Side-chain replacements in a minibinder against FabZ

Target, a 3-hydroxyacyl-ACP dehydratase FabZ family protein from Paraburkholderia nemoris: MAAVAAAFEPRADGVEVLAEARSAETLHFELRVPPTLVHFAGHFPGLPILPGVVQVHWAMHLAAEHVPAVRTLASVDRLKFMAPVPPGAVLNLTLAHDAARGRVQFAYRLSGRECASGVIVYREPA

Starting binder, 66 residues in four helices: SAFRAFLRRRMRFLAVLRGVDVPEDPRALQRTVREAFGEDEFRELFNVTSPEGIERFDREVEALAQ

Folding the sequences together gives this model.
Amino acid sequence: MAAVAAAFEPRADGVEVLAEARSAETLHFELRVPPTLVHFAGHFPGLPILPGVVQVHWAMHLAAEHVPAVRTLASVDRLKFMAPVPPGAVLNLTLAHDAARGRVQFAYRLSGRECASGVIVYREPA
Amino acid sequence: SAFRAFLRRRMRFLAVLRGVDVPEDPRALQRTVREAFGEDEFRELFNVTSPEGIERFDREVEALAQ
């Protein structure tokens, strides 16, 4: 039961939140992908790409700040990665909360086009 | 290295998401995560979709285990 809390360990080289807004059950974030993120140094030379696992991690971290149950008992489903995200990109992230089903749908858009999406599935702690 | 530590942290994160064991040994951790997500999804999550990319990923995990 302690392992989920460790998954949210903060990192200094995390995403930069430029703006945040709320519309009904949906949160909207404008995020900057810092070009200094350490994983860019380890990927293929000449084609630095933000890994999908980092996008999932950021979405879950932000979701957990507004839906604490996500930190406790969460999994992910329906992951899709449609376009690569370069260093310095500005992403729009939406988190759509369906409290009745215990889900948060996330979607990243780059220049108006969806580049990644998935569903965070959680349940309340016992 | 910082990149290897990043790989370990992200693999641990994925293991937790699937509710599976989180082994201390990086080789075991990688196997656990690959089994939990399946090869195709694992490769997408780490952007290692070519044979060369997979081999490089495996080398980094081996280095982490040392």

The site is largely nonpolar. The binder's first helix lies against target Val53, His57 and Met60. Its third helix reaches target Leu79 and Phe81 and forms backbone hydrogen bonds with target Gly52 and Val53, while its fourth meets target Phe44. All structures here are modeled, so every effect on binding is a prediction, not a measurement. Each step makes replacements in the binder and is compared with the parent, the best design up to that point.

Step 1, p.Glu44Ala in the third helix, is predicted to be advantageous. The glutamate only grazes target Gly52 and Phe81, whereas alanine settles against Phe81, and binder Phe46 gains a backbone hydrogen bond to target His43. A small nonpolar group probably suits this aromatic neighbor better than a carboxylate does. The variant becomes the parent.

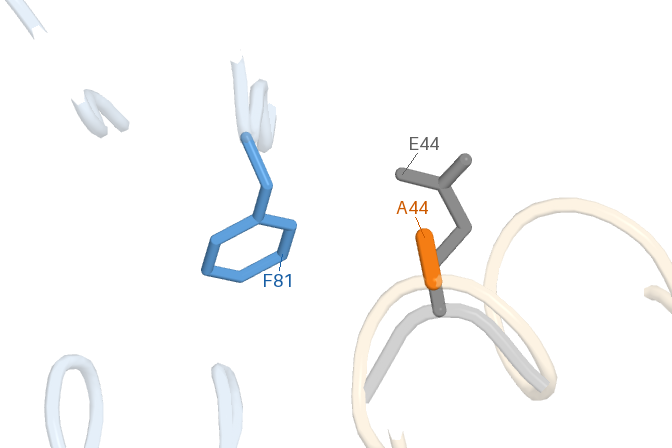
The p.Glu44Ala replacement beside target Phe81, with the old side chain in gray, the new one in orange and target residues in blue. These views use one predicted model apiece and draw its polar contacts as dashes; the text follows the consensus of the predictions, so the two can differ.

Step 2, p.Phe13Leu in the first helix, gives a poorer predicted binder. In the parent, the ring lies against target Val53, Val56, His57 and Met60; with leucine, the binder has no reliable placement. Leucine is still hydrophobic, so the size or flat shape of the ring likely matters. Phe13 stays.

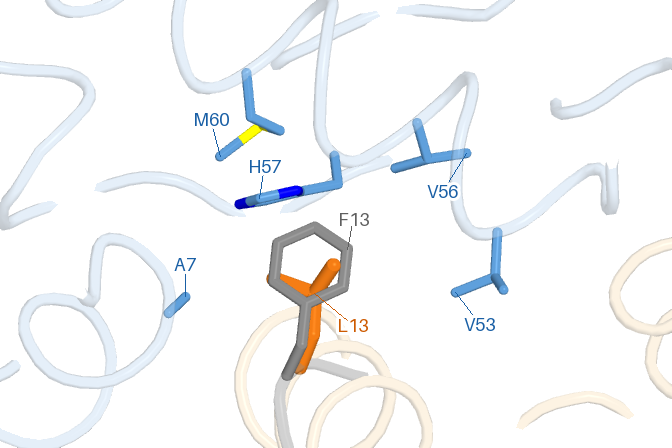
The p.Phe13Leu replacement with target Ala7, Val53, Val56, His57 and Met60.

Step 3 combines p.Phe13Asn and p.Leu17Phe, both in the first helix, and scores far below the parent. No dependable complex emerges. Asparagine puts a small polar amide where the ring was, and phenylalanine adds bulk where leucine fits against target Met60 and Val76. Either could be responsible, and neither is kept.

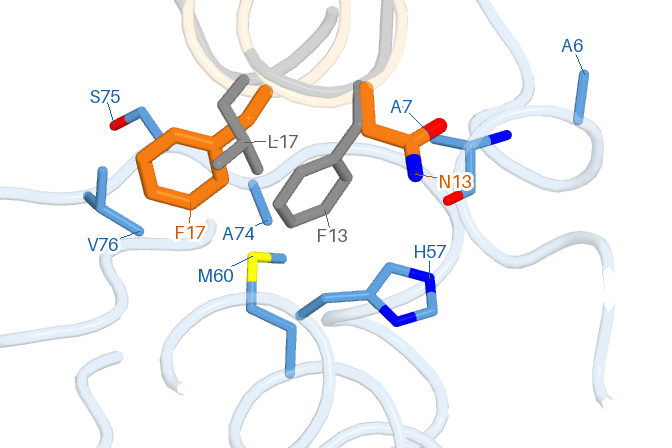
The p.Phe13Asn and p.Leu17Phe variant laid onto the parent's pose, near target Ala7, His57, Met60 and Val76.

Step 4, p.Glu41Met in the third helix, yields a better predicted binder. Glutamate touches target Leu79, while methionine spans both Leu79 and Phe81. Binder Phe37 also reaches Leu79, and binder Ala44 gains a backbone hydrogen bond to target Gly52, although the one to target His43 is lost. A flexible, uncharged chain plausibly covers this hydrophobic patch better. Met41 joins Ala44 in the parent.

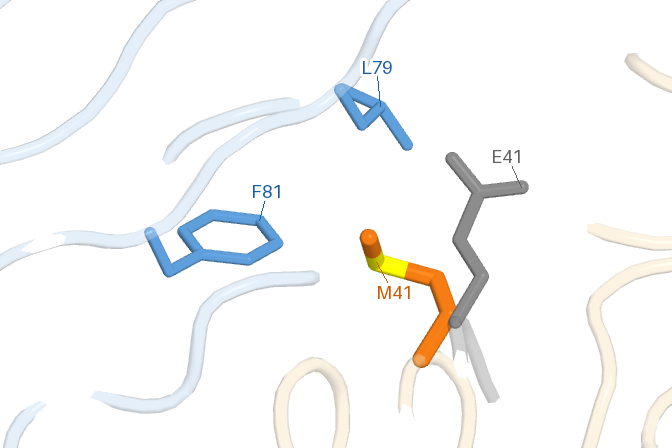
The p.Glu41Met replacement with target Leu79 and Phe81.

Step 5, p.Phe6Val in the first helix, is predicted to be tolerated, scoring about level with the parent. The ring rests on target His39 and Val54, and valine makes no lasting contact with the target. Those ring contacts therefore seem dispensable. With nothing gained, the parent retains Phe6.

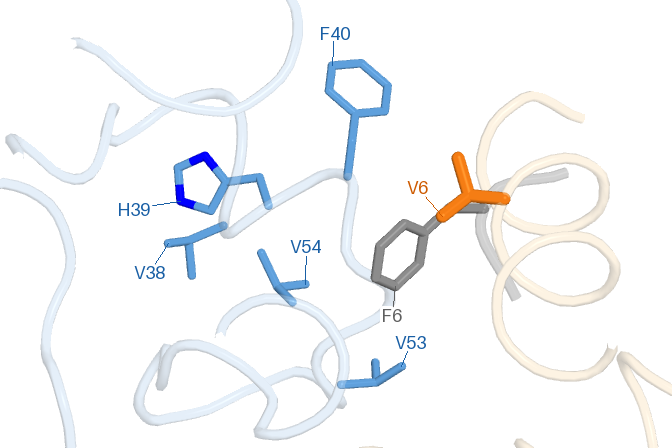
The p.Phe6Val replacement near target Val38, His39 and Val54.

Step 6, p.Phe6Asn, is predicted to be severely damaging. Like valine, asparagine loses touch with the target, so the missing contacts do not explain the difference. The position may need a nonpolar side chain, perhaps to support the binder's own packing. The parent is unchanged.

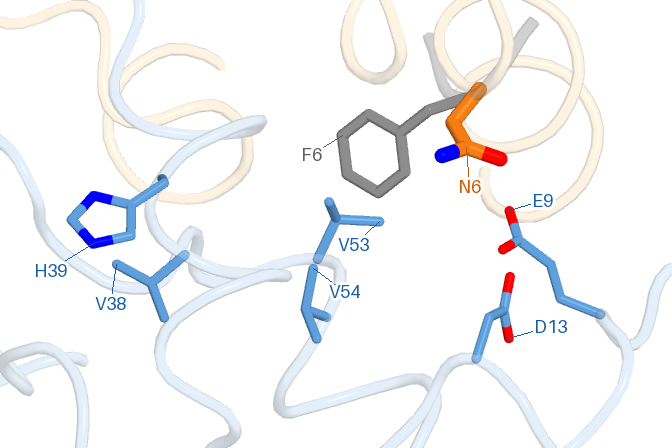
The p.Phe6Asn replacement near target Val38, His39, Val53 and Val54.

Step 7 pairs p.Val16Ile in the first helix with p.Met41Ile in the third, producing a much poorer predicted binder. Ile16 keeps valine's contacts with target Ala3 and Val4 but loses Ala7, and Ile41 meets target Leu79 and Phe81 just as methionine does. Binder Phe46 separates from target Val53, and binder Arg56 loses a hydrogen bond to the backbone of target Gly42. The altered shapes may shift the binder, but the fault cannot be assigned to either replacement. Both are dropped.

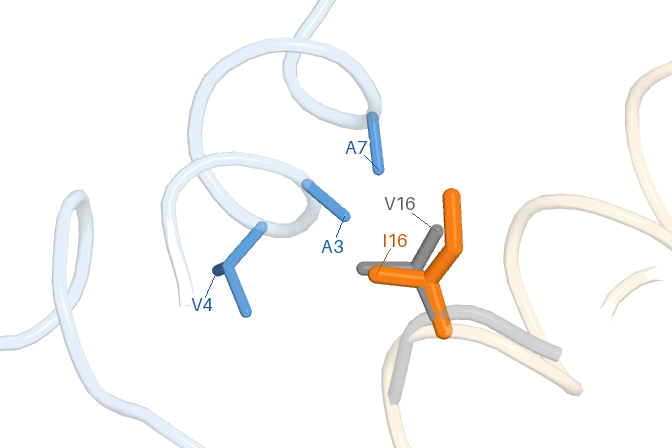
The p.Val16Ile replacement with target Ala3, Val4 and Ala7.

In step 8, p.Phe37Tyr in the second helix and p.Phe46Leu in the third together score well below the parent. The original rings contact target Leu79 and Val53, respectively, and the variant finds no convincing position on the target. An added hydroxyl at 37 or a lost ring at 46 could each disturb hydrophobic packing. The parent keeps both phenylalanines.

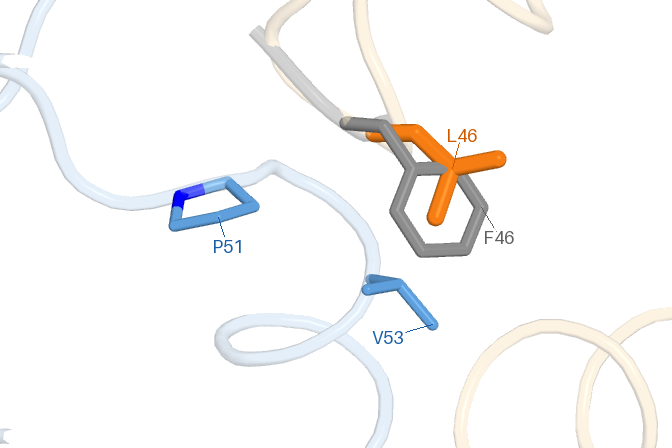
The p.Phe46Leu replacement with target Pro51 and Val53.

Step 9 makes p.Phe46Ile alone, and it is predicted to be highly damaging. The binder's placement is again uncertain. Both aliphatic side chains tried here accompany a large decline, which suggests that the ring is needed, whether against target Val53 or within the binder's fold. Phe46 remains.

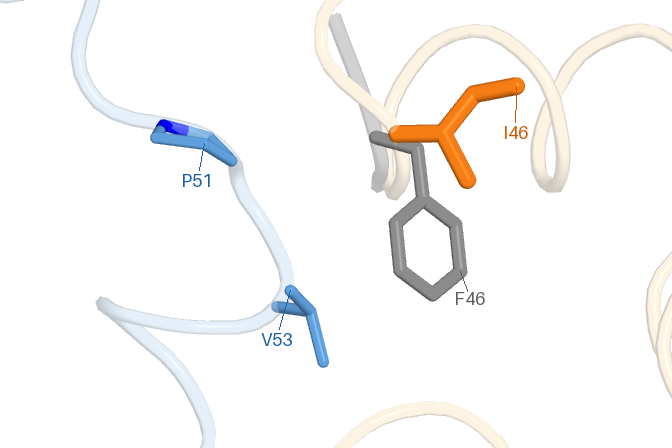
The p.Phe46Ile variant laid onto the parent's pose, beside target Pro51 and Val53.

Step 10, p.Ala2Met in the first helix with p.Leu45Glu in the third, gives a far poorer predicted binder with no reliable pose. Ala2 only brushes target Val38. Leu45 is central, lying against target Val53 and Phe81 while its backbone hydrogen-bonds to target Gly52 and Val53. Burying a charge there is the likelier problem, though the pair does not prove it. Neither is carried forward.

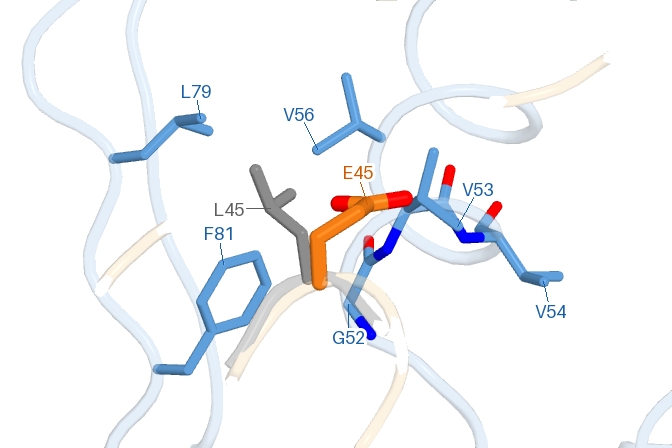
The p.Leu45Glu replacement, with the variant laid onto the parent's pose, near target Gly52, Val53, Leu79 and Phe81.

Step 11, p.Arg10Glu in the first helix with p.Asn47Gly in the loop after the third, scores far above the parent. Glu10 preserves arginine's packing against target Val53 and His57 and adds a hydrogen bond to His57, a natural partner for a carboxylate. Gly47 gives up asparagine's hydrogen bond to the backbone of target Ile49 and only skims target Phe44, Ile49 and Pro51, but it may let the loop turn more easily. Elsewhere, binder Phe3 gains target Phe44 and binder Val16 gains target Phe8, while binder Phe13 leaves target Met60 and binder Phe37 leaves target Leu79. The benefit belongs to the pair, and both enter the parent.

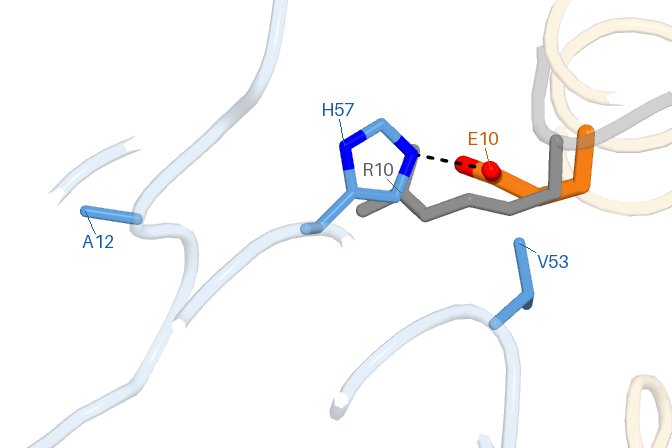
The p.Arg10Glu replacement with target Ala12, Val53 and His57.

Step 12, p.Gln30Tyr in the second helix, is predicted to be strongly damaging. Neither side chain makes steady contact with the target, yet binder Leu17, Leu45 and Arg56 lose their packing against target Phe8, Gly52 and Phe44, respectively. The effect is presumably indirect, perhaps through the arrangement of the binder's helices. Gln30 is retained.

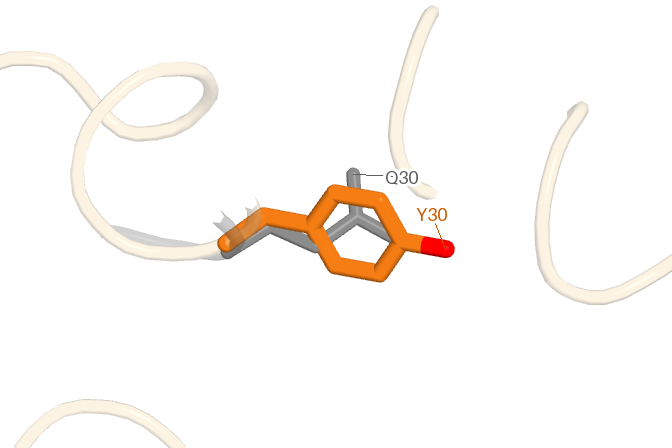
The p.Gln30Tyr replacement, with no target residue close enough to be drawn.

Step 13 brings p.Arg9Tyr and p.Glu10Val into the first helix, and the result is a much poorer predicted binder. Tyrosine removes a positive charge close to target Arg11 and lies against target Ala7 and Phe8, but binder Val16 and Leu17 lose Phe8. Valine keeps target Val53 and forfeits both the packing and the hydrogen bond with target His57. These losses may outweigh any relief of repulsion, though their shares are unknown. The parent stands.

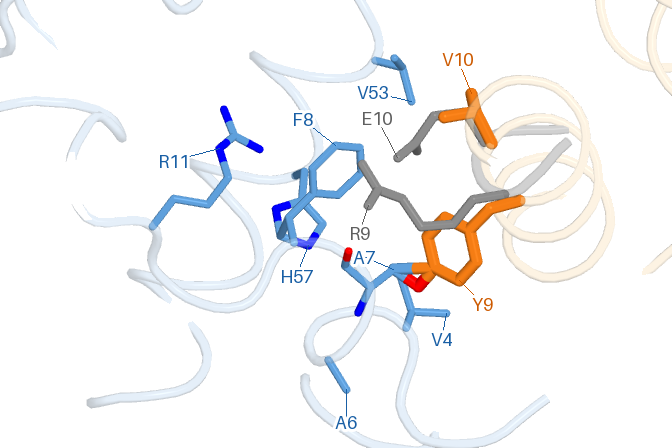
The p.Arg9Tyr and p.Glu10Val replacements with target Ala7, Phe8, Arg11, Val53 and His57.

With p.Gly47Tyr, step 14 scores far below the parent. Tyrosine presses against target Ile49, where glycine makes only light contact, but binder Leu45 loses its packing with target Gly52 and binder Leu17 with target Phe8. A bulky ring in this loop probably unsettles the wider fit. Gly47 stays.

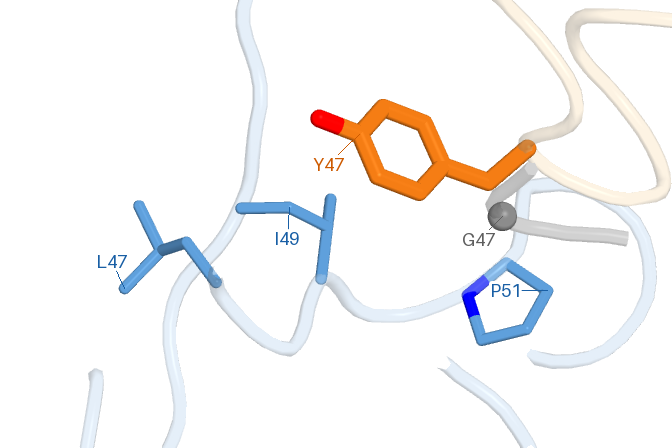
The p.Gly47Tyr replacement with target Leu47, Ile49 and Pro51.

Step 15, p.Val48Trp in the same loop, is predicted to be damaging. Valine rests on target Phe44, whereas tryptophan lies on target Pro45, which binder Glu52 no longer touches. Binder Arg56 and Phe57 also lose Phe44, although binder Phe6 gains it. The large indole seems to displace neighboring contacts, and it is not kept.

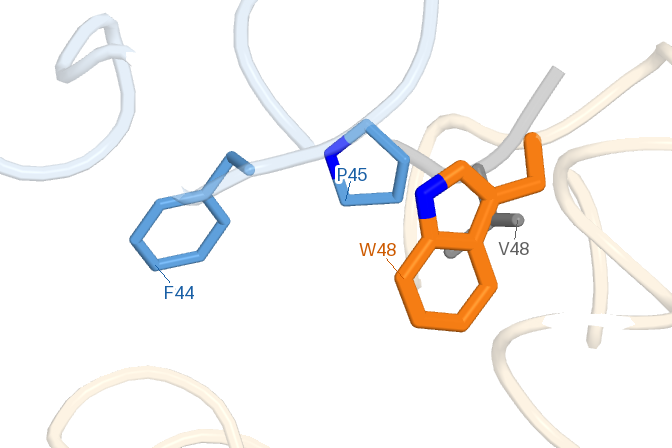
The p.Val48Trp replacement with target Phe44 and Pro45.

Step 16, p.Phe57Tyr in the fourth helix, makes a poorer predicted binder. Phenylalanine packs against target Phe44, and tyrosine holds no steady target contact. Its hydroxyl may be hard to accommodate in these nonpolar surroundings. Phe57 is retained.

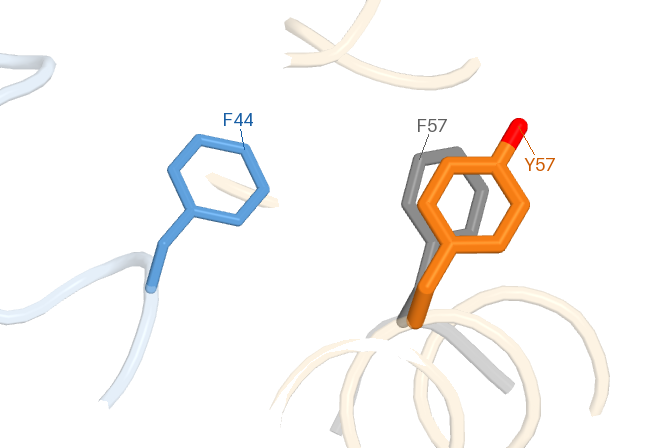
The p.Phe57Tyr replacement with target Phe44.

The best design overall is the parent from step 11, carrying p.Arg10Glu, p.Glu41Met, p.Glu44Ala and p.Asn47Gly. It scores far above the starting binder, and its interface is modeled with confidence.

Final binder: SAFRAFLRREMRFLAVLRGVDVPEDPRALQRTVREAFGEDMFRALFGVTSPEGIERFDREVEALAQ

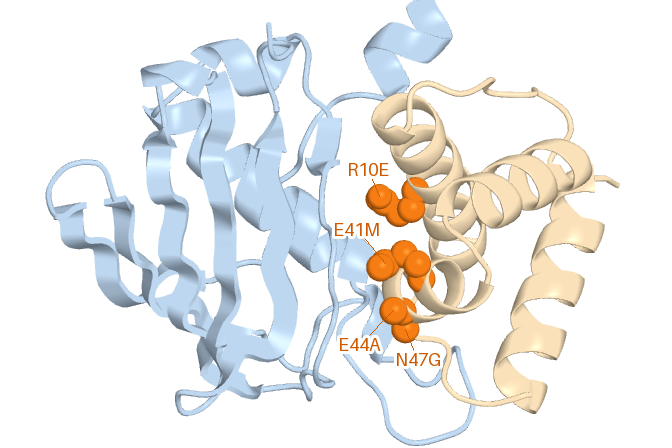
The whole final complex, with the target in pale blue, the binder in pale orange and the side chains that differ from the start as orange spheres.

Against this target, the predictions favor hydrophobic coverage around target Val53, with phenylalanine at binder position 13 and leucines at 17 and 45, although those leucines are changed only in paired replacements. The backbones of binder Ala44 and Leu45 supply hydrogen bonds to the target's Gly52 and Val53 segment. Target Leu79 and Phe81 are better served by binder Met41 and Ala44 than by glutamates. Binder Glu10, hydrogen-bonded to target His57, is favored together with Gly47. Around target Phe44, binder Val48 and Phe57 are preferred to the larger or more polar alternatives tried.

The predictions argue against removing the rings at binder positions 13 and 46, placing large aromatics at 47 or 48, and using polar asparagine at 6, where either phenylalanine or valine serves. Positions without steady target contact also call for care: binder Phe46 has none in the final model, and tyrosine at 30 is predicted to be costly without ever holding on to the target.